# A two-helix minibinder against an alphaproteobacterial glyoxalase-family protein

This site asks a binder to cover nonpolar surface while accommodating the charges around it. Leucine, alanine and glycine line a target helix with acidic residues at either end. An arginine lies among the nearby carboxylates, and a tryptophan sits farther along the site. The target is a glyoxalase/bleomycin resistance/dioxygenase family protein from Alphaproteobacteria, and the binder has 63 residues.

Target sequence: MTTDQALASEDSQGPPHPLSLLVARPHHTALSCRDWVKTKSFFVDLLGFQVIGEIDRREEPALSVVSGVPNGVCRFAMLERGGYHVELLKWISPEGRDVDIRQNDIGIVHIAIEVSDAQAARNLLLGEGYETISDVQSLRGGRARVFYCKGPEGIIVEFLELVPEQSWSESSALKT

Starting binder sequence: DAEEIEEKIEEIQEVKEELNEKAEEFEDATGEDREELKREVFELIAKLVELKAELRELIRRAQ

Predicted structure:
Amino acid sequence: MTTDQALASEDSQGPPHPLSLLVARPHHTALSCRDWVKTKSFFVDLLGFQVIGEIDRREEPALSVVSGVPNGVCRFAMLERGGYHVELLKWISPEGRDVDIRQNDIGIVHIAIEVSDAQAARNLLLGEGYETISDVQSLRGGRARVFYCKGPEGIIVEFLELVPEQSWSESSALKT
Amino acid sequence: DAEEIEEKIEEIQEVKEELNEKAEEFEDATGEDREELKREVFELIAKLVELKAELRELIRRAQ
Repeated sequence: MTTDQALASEDSQGPPHPLSLLVARPHHTALSCRDWVKTKSFFVDLLGFQVIGEIDRREEPALSVVSGVPNGVCRFAMLERGGYHVELLKWISPEGRDVDIRQNDIGIVHIAIEVSDAQAARNLLLGEGYETISDVQSLRGGRARVFYCKGPEGIIVEFLELVPEQSWSESSALKT
Repeated sequence: DAEEIEEKIEEIQEVKEELNEKAEEFEDATGEDREELKREVFELIAKLVELKAELRELIRRAQ
């Protein structure tokens, strides 16, 4: 037996699972849409994402096998800002179905975008005709200010402002 | 130092107040008024981003 493997299992409280050692980094979140122009414009024109790759029409057997979508024909864009990647997909054929996602449904329910001022972000989104689920709310004792936007295609986007000055004030009070 | 941090926090709050007022006006604005407000809002956001970056650096140095 290899002494290293046996000892690691018994003495080190277990080595990390080998799969975790294969993982390099999270890469992207994929969003599927019907209205390509509207959805892409939301991320690119309103939220300032950059298109770093785009394929107008992709149809290959491997795509259908890997996705489980038979005879798939798909449009792709990889969008990026600040190291965060959004893969935008449109299934030209077969078309996807609409899903009305509630925030308490099981699975992925939103993505989040950090902003410098949540109140201003909400006002600007309202001015572009978008709706939000609430006004801006203070969470974590004021260290985060948050609202959720009803994005295109029913995509819910959280807008999050981090308030480091609140954390500083709390830390200073504890030191006295 | 803590005085420098507190002064930056106050400066940020002043900019946030002005930004929020202009952003509210932008919500209902149209035509040329909307374009002018957009420019004003852009300038205030740029200032806010700069100020928050400075605050984060000041806090980092104080740790």

All structures and binding effects here are model predictions, and experiments might show something different. Each variant is built on the best design so far, called the incumbent, and compared with it. Substitutions always refer to the binder.

## The acidic patch and the target helix

K16R changes a helix 1 lysine that forms salt bridges with target D117 and E161. Under this substitution, predicted affinity for the target goes down, and the starting design stays. The variant cannot be placed reliably on the target, so its contacts offer no explanation. Arginine keeps the charge but spreads it over a larger, flat group, which may suit this spot less well.

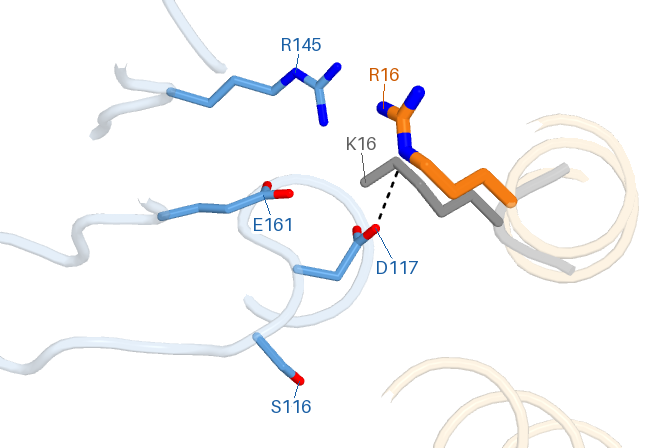
K16R near target D117, R145 and E161, with the old side chain in gray, the new one in orange and target residues in blue. Each close-up shows one of several predicted models, with close polar atoms joined by dashes; a bond that most other predictions lack is treated as absent in the text.

F26Y+E40Q alters F26 on helix 1, which rests against target L124, and E40 on helix 2, which has no lasting contact with the target. Relative to the incumbent, the pair makes the modelled interaction stronger, and both substitutions are carried forward. Y26 keeps its ring against L124 and adds a hydrogen bond to target E128, while Q40 remains out of contact. The new hydroxyl is the likelier cause, but neither substitution is tested alone, and removing a negative charge could also help.

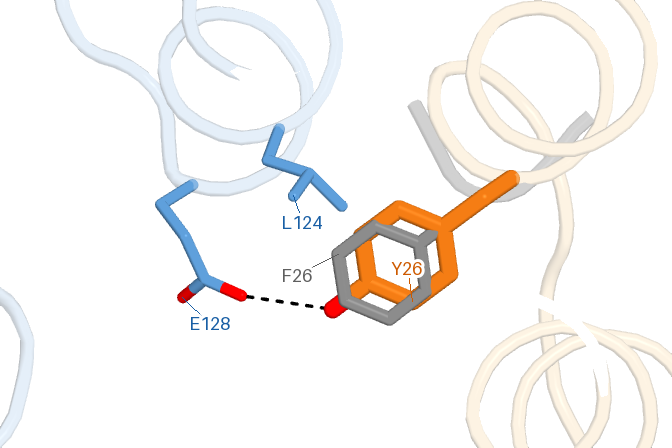
F26Y beside target L124 and E128.

A23V enlarges a helix 1 alanine that nestles against target A120 and N123. After this change, the binder is predicted to hold the target more loosely than the incumbent does. V23 meets target L124 instead. Binder L55 picks up P164, but Y26 loses its hydrogen bond to E128, and binder I9 and E27 lose E165 and L126, respectively. The helices probably approach too closely here for a branched side chain to fit without disturbing its neighbours.

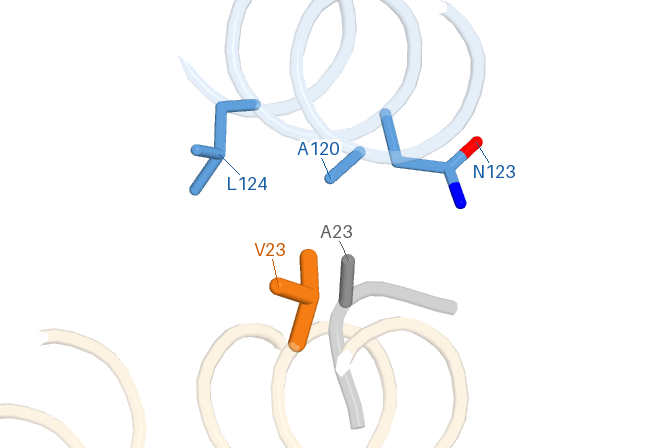
A23V with target A120, N123 and L124.

K16R is next tried on the F26Y+E40Q background, where the lysine still pairs with target D117 and E161. Computed affinity goes down, and the lysine stays. R16 keeps the salt bridge to D117 but not the one to E161, and both it and binder K52 lie near the positive charge of target R145. Binder R56 gains contact with P164. Giving up an attractive pairing while crowding like charges is a plausible reason for the loss.

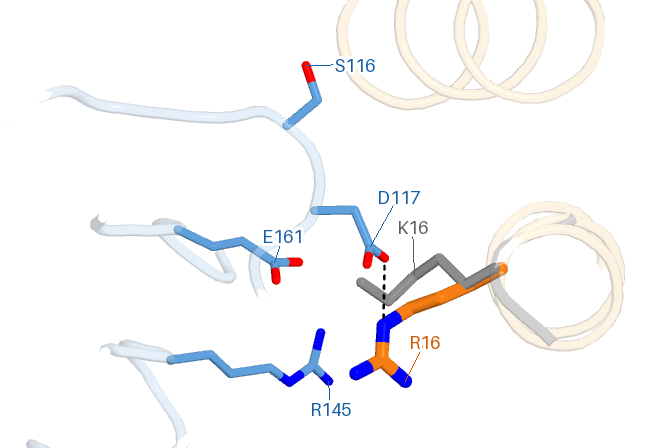
K16R among target S116, D117, R145 and E161.

## The S116–D117 loop and the far end of the target helix

L48F replaces a helix 2 leucine that lies against target D117. It makes the predicted interaction much weaker than the incumbent's and is dropped. No dependable bound arrangement emerges, so the cause can only be guessed: a rigid ring may fit poorly against this loop.

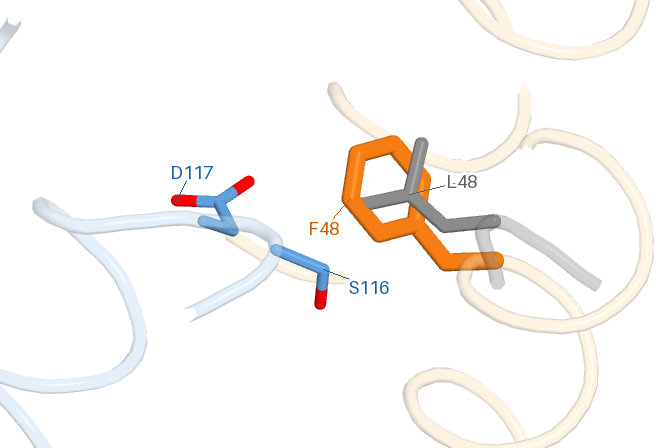
L48F next to target S116 and D117.

L19F+E27P changes two helix 1 residues, L19 against target D117 and A120, and E27 against L126 and G127. The binder is expected to hold on far more loosely than the incumbent does, and neither substitution is kept. Its position on the target is too uncertain to read contacts from. Proline lacks the backbone NH that a helix needs, and phenylalanine adds bulk at a close contact, so either or both could be responsible.

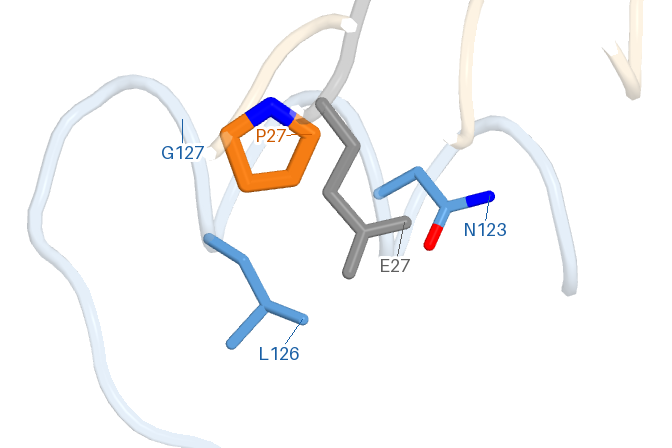
E27P near target N123, L126 and G127.

E27V is a single substitution at that same glutamate, whose side chain lies along target L126 and G127. Under it, predicted affinity rises sharply, and the variant becomes the incumbent. V27 sits against N123 and L126, and neighbouring binder Y26 now reaches G127 as well. A compact hydrophobic group probably suits this uncharged surface better than a carboxylate, which is costly to strip of water and has no positive partner there. Valine is not a strong helix former, so the gain seems to come from local fit.

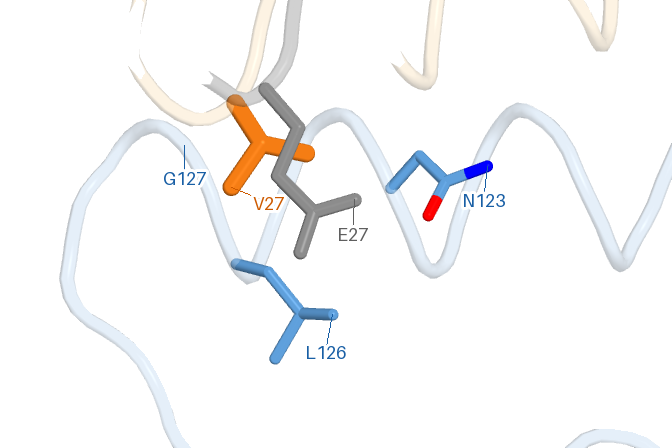
E27V alongside target N123, L126 and G127.

V49R replaces a helix 2 valine that only grazes target S116. Relative to the incumbent, the modelled interaction is weaker, so valine stays. The long arginine side chain comes near target R81 and finds no acidic partner on the target. Repulsion between the positive charges is the likely cost.

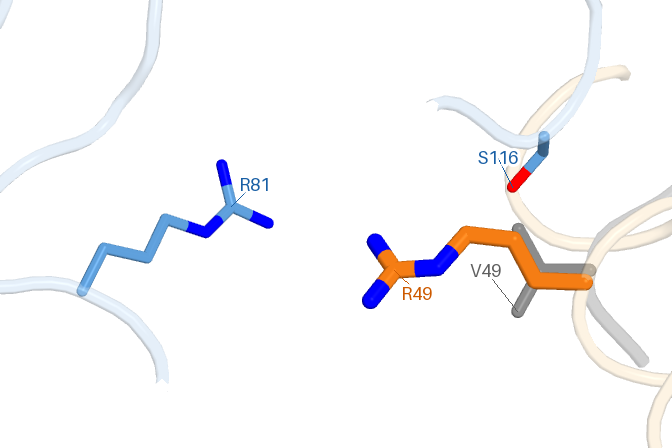
V49R with target R81 and S116.

V27Y+L48I changes V27, which contacts target N123 and L126, and L48, which in this incumbent contacts S116 and D117. The binder is predicted to grip much more loosely, and both substitutions are discarded. Y27 lies on L126 and G127, while binder Y26 loses G127, and I48 makes only faint contact with the loop. The new ring may displace its neighbour, and isoleucine, branching nearer the backbone, may lack leucine's reach. Their shares of the loss cannot be separated.

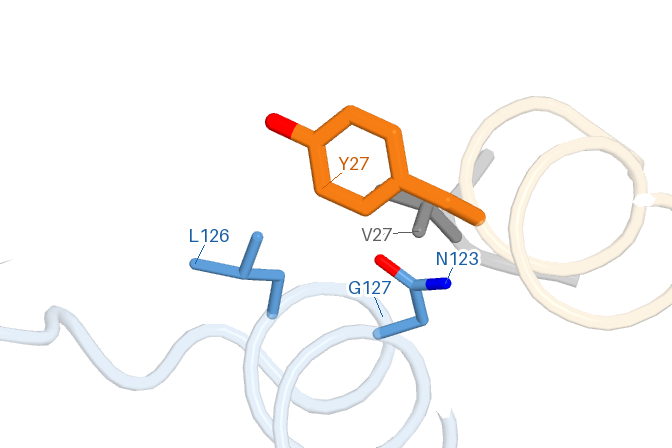
V27Y beside target N123, L126 and G127.

K16Q+L48Y replaces the lysine paired with target D117 and E161 and the leucine against S116 and D117. Computed affinity falls steeply, and the incumbent stands. Neutral Q16 forms no salt bridge and merely brushes D117, while Y48 lies against D117 without S116. Binder K52 also loses its hydrogen bond to the S116 backbone, and I9 loses E165. Both the missing charge and the added bulk are plausible causes.

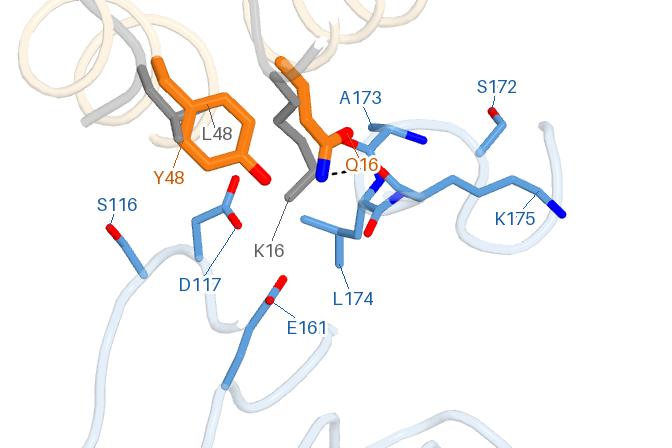
K16Q+L48Y with target residues including S116, D117 and E161.

## Around D117 and out to W168

N20H changes a helix 1 asparagine that rests on target Q119. It makes the predicted interaction stronger and is carried forward. H20 keeps the Q119 contact, lies against D117 and forms a hydrogen bond to it. The imidazole probably helps by offering both a flat surface and a hydrogen-bonding nitrogen within reach of the aspartate. Binder K16 now sits near target R145, a proximity that the design evidently tolerates.

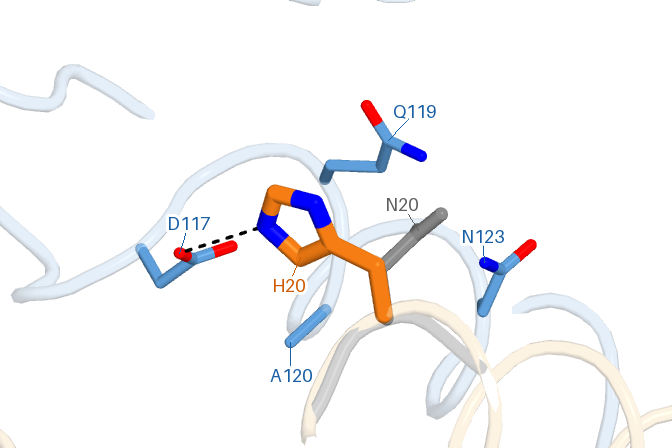
N20H among target D117, Q119, A120 and N123.

E6R+K16R alters E6, early in helix 1 and just skimming target W168, together with K16, still paired with D117 and E161. The binder is expected to hold on about as tightly as the incumbent does, so neither is adopted. R6 lies against W168, and binder I59 gains P164 and E165. R16 again pairs with D117 but not E161, and both it and binder K52 are near R145. The added contacts may offset a cost at position 16, or arginine may cost little on this background.

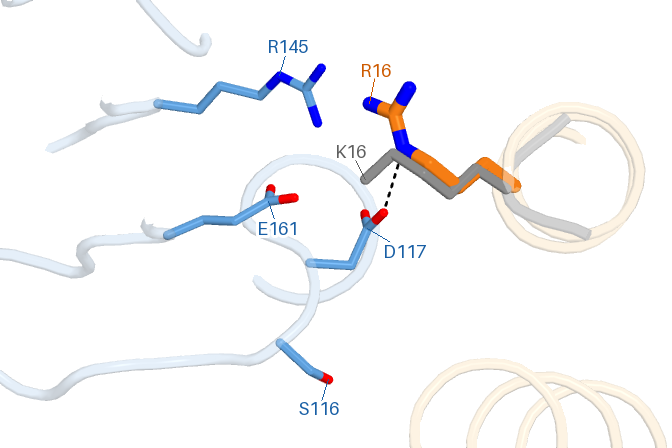
K16R with target D117, R145 and E161.

A2H+K16R combines the same replacement of the lysine bridging D117 and E161 with one at A2, which has only glancing contact with target W168. Predicted affinity holds steady, and the incumbent remains. H2 settles against W168 and binder I59 reaches P164. R16 shows the same pattern as before, with E161 released and R145 close to it and to K52. The pair alone cannot distinguish small effects from opposing ones.

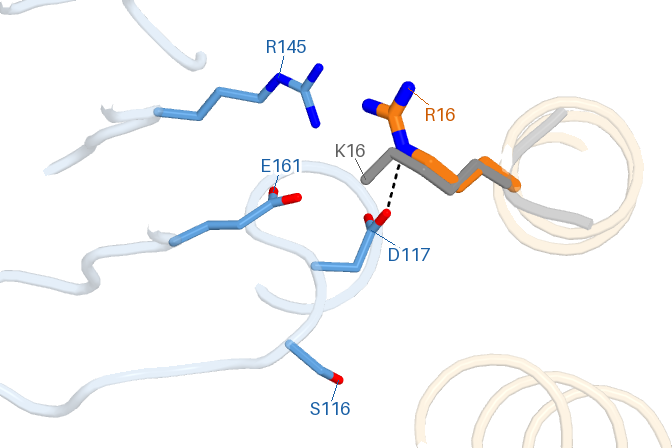
K16R in the neighbourhood of target S116, D117, R145 and E161.

## The outer surface and the binder's N-terminus

E36K reverses the charge of a helix 2 residue that has no persistent target contact. The modelled interaction is neither stronger nor weaker, and the substitution is not kept. K36 also stays clear of the target, which probably explains why its charge matters so little.

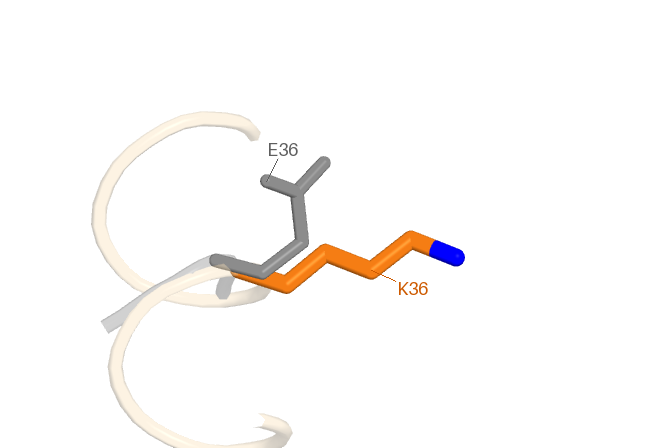
E36K, with no target residue close enough to be drawn.

A2H alone replaces the alanine at the fringe of target W168. The binder is predicted to hold on about as tightly as the incumbent does, so alanine stays. H2 contacts W168 and forms a hydrogen bond to target K175, and binder I9 also reaches W168. These contacts do not explain the flat result, though interactions between chain ends may be too mobile to add much. With A2H neutral by itself, K16R appears to cost little in the N20H design.

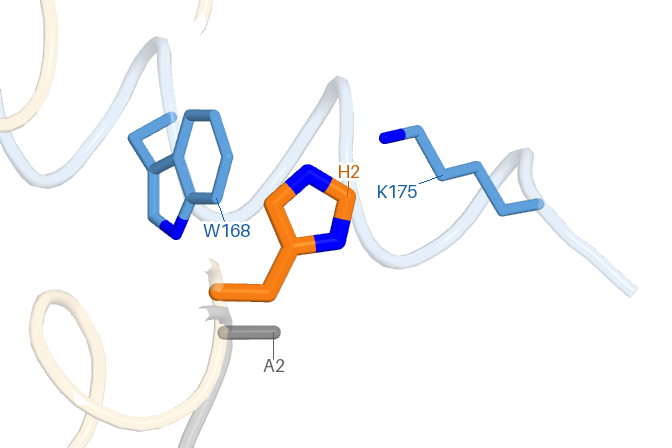
A2H next to target W168 and K175.

## The middle of the interface

K16H replaces the lysine that pairs with target D117 and E161 and lies near R145. Under this substitution, computed affinity drops sharply, and it is rejected. H16 scarcely reaches D117, and the binder shifts on the target. Binder L19 and L48 lose D117 and I9 loses E165, while I59 gains E170. Histidine is shorter and mostly uncharged at neutral pH. Its failure, next to the milder results for arginine, suggests that a long, positive side chain here anchors the surrounding contacts.

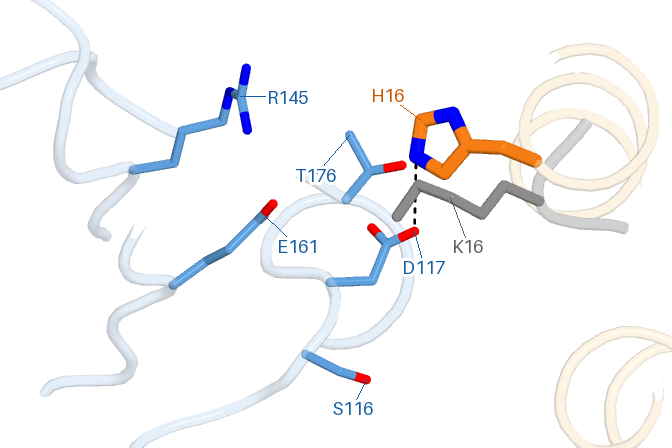
K16H near target D117, R145 and E161.

Q13M+I45K changes Q13 on helix 1, in light contact with target E165, and I45 on helix 2, in light contact with S116 and L124. Relative to the incumbent, the predicted interaction is far weaker, and neither is retained. The variant has no trustworthy bound position. Lysine at 45 may put a charge into a sheltered, partly nonpolar space, but methionine could contribute too.

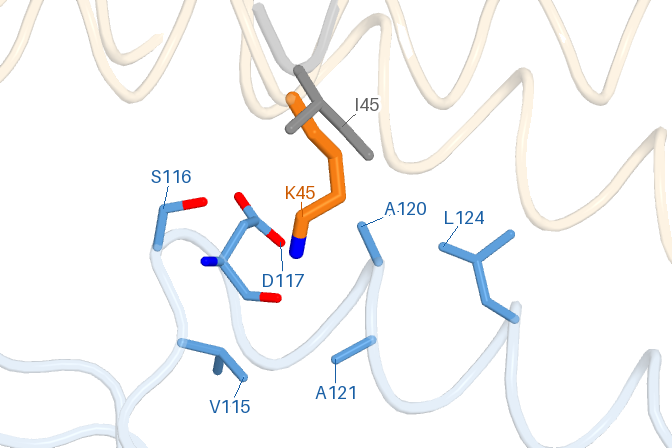
I45K, with the variant laid onto the earlier design's pose, near target S116, D117, A120 and L124.

L48F is tried on the N20H design, where the leucine rests against target D117. The binder is expected to hold on more loosely than the incumbent does, and leucine stays. F48 contacts S116 instead. Binder L19 loses D117, I9 loses E165, and K16 moves away from R145. The loss is smaller than on the earlier background, but it again suggests that the ring disturbs the fit around this loop.

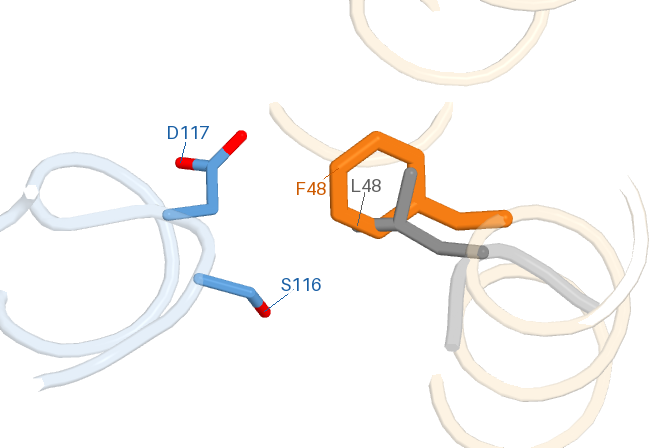
L48F against target S116 and D117.

## The resulting design

The best design overall is N20H+F26Y+E27V+E40Q. Its predicted binding is far stronger than that of the starting design, and its interface is modelled with confidence.

Final binder sequence: DAEEIEEKIEEIQEVKEELHEKAEEYVDATGEDREELKRQVFELIAKLVELKAELRELIRRAQ

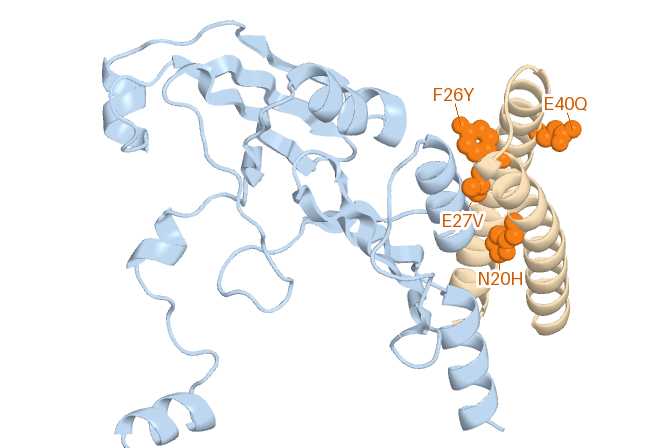
The whole final complex, with the target in pale blue, the binder in pale orange and the side chains that differ from the start as orange spheres.

## What the target wants from a binder

At the acidic patch, the predictions favor a long, positive side chain at binder position 16. Lysine reaches both D117 and E161, whereas arginine at best matches it, and the variants with histidine or glutamine fare much worse. Histidine at 20 adds a hydrogen bond to D117. Leucine at 48 does better than phenylalanine, and the paired variants give no support to isoleucine or tyrosine there.

Along the target helix, the predictions favor a close fit: a small alanine at 23 and a compact, nonpolar valine at 27, the largest gain from a single substitution. Tyrosine at 26 covers L124 and G127 and bonds to E128, although its benefit is seen only together with E40Q. Binder L19, R34, V41 and K52 also support the modelled interface, and I5, I9, L55 and I59 cover E165 and W168, but none of these is tested individually.

The predictions argue against extra bulk at 23 or 48, loss of the charge at 16, and a positive charge at 49 facing target R81. Proline at 27 and lysine at 45 are suspect on less direct evidence. Extra contacts between the binder's N-terminus and W168 bring no net predicted gain, so the most promising positions lie along the target's D117–E128 stretch.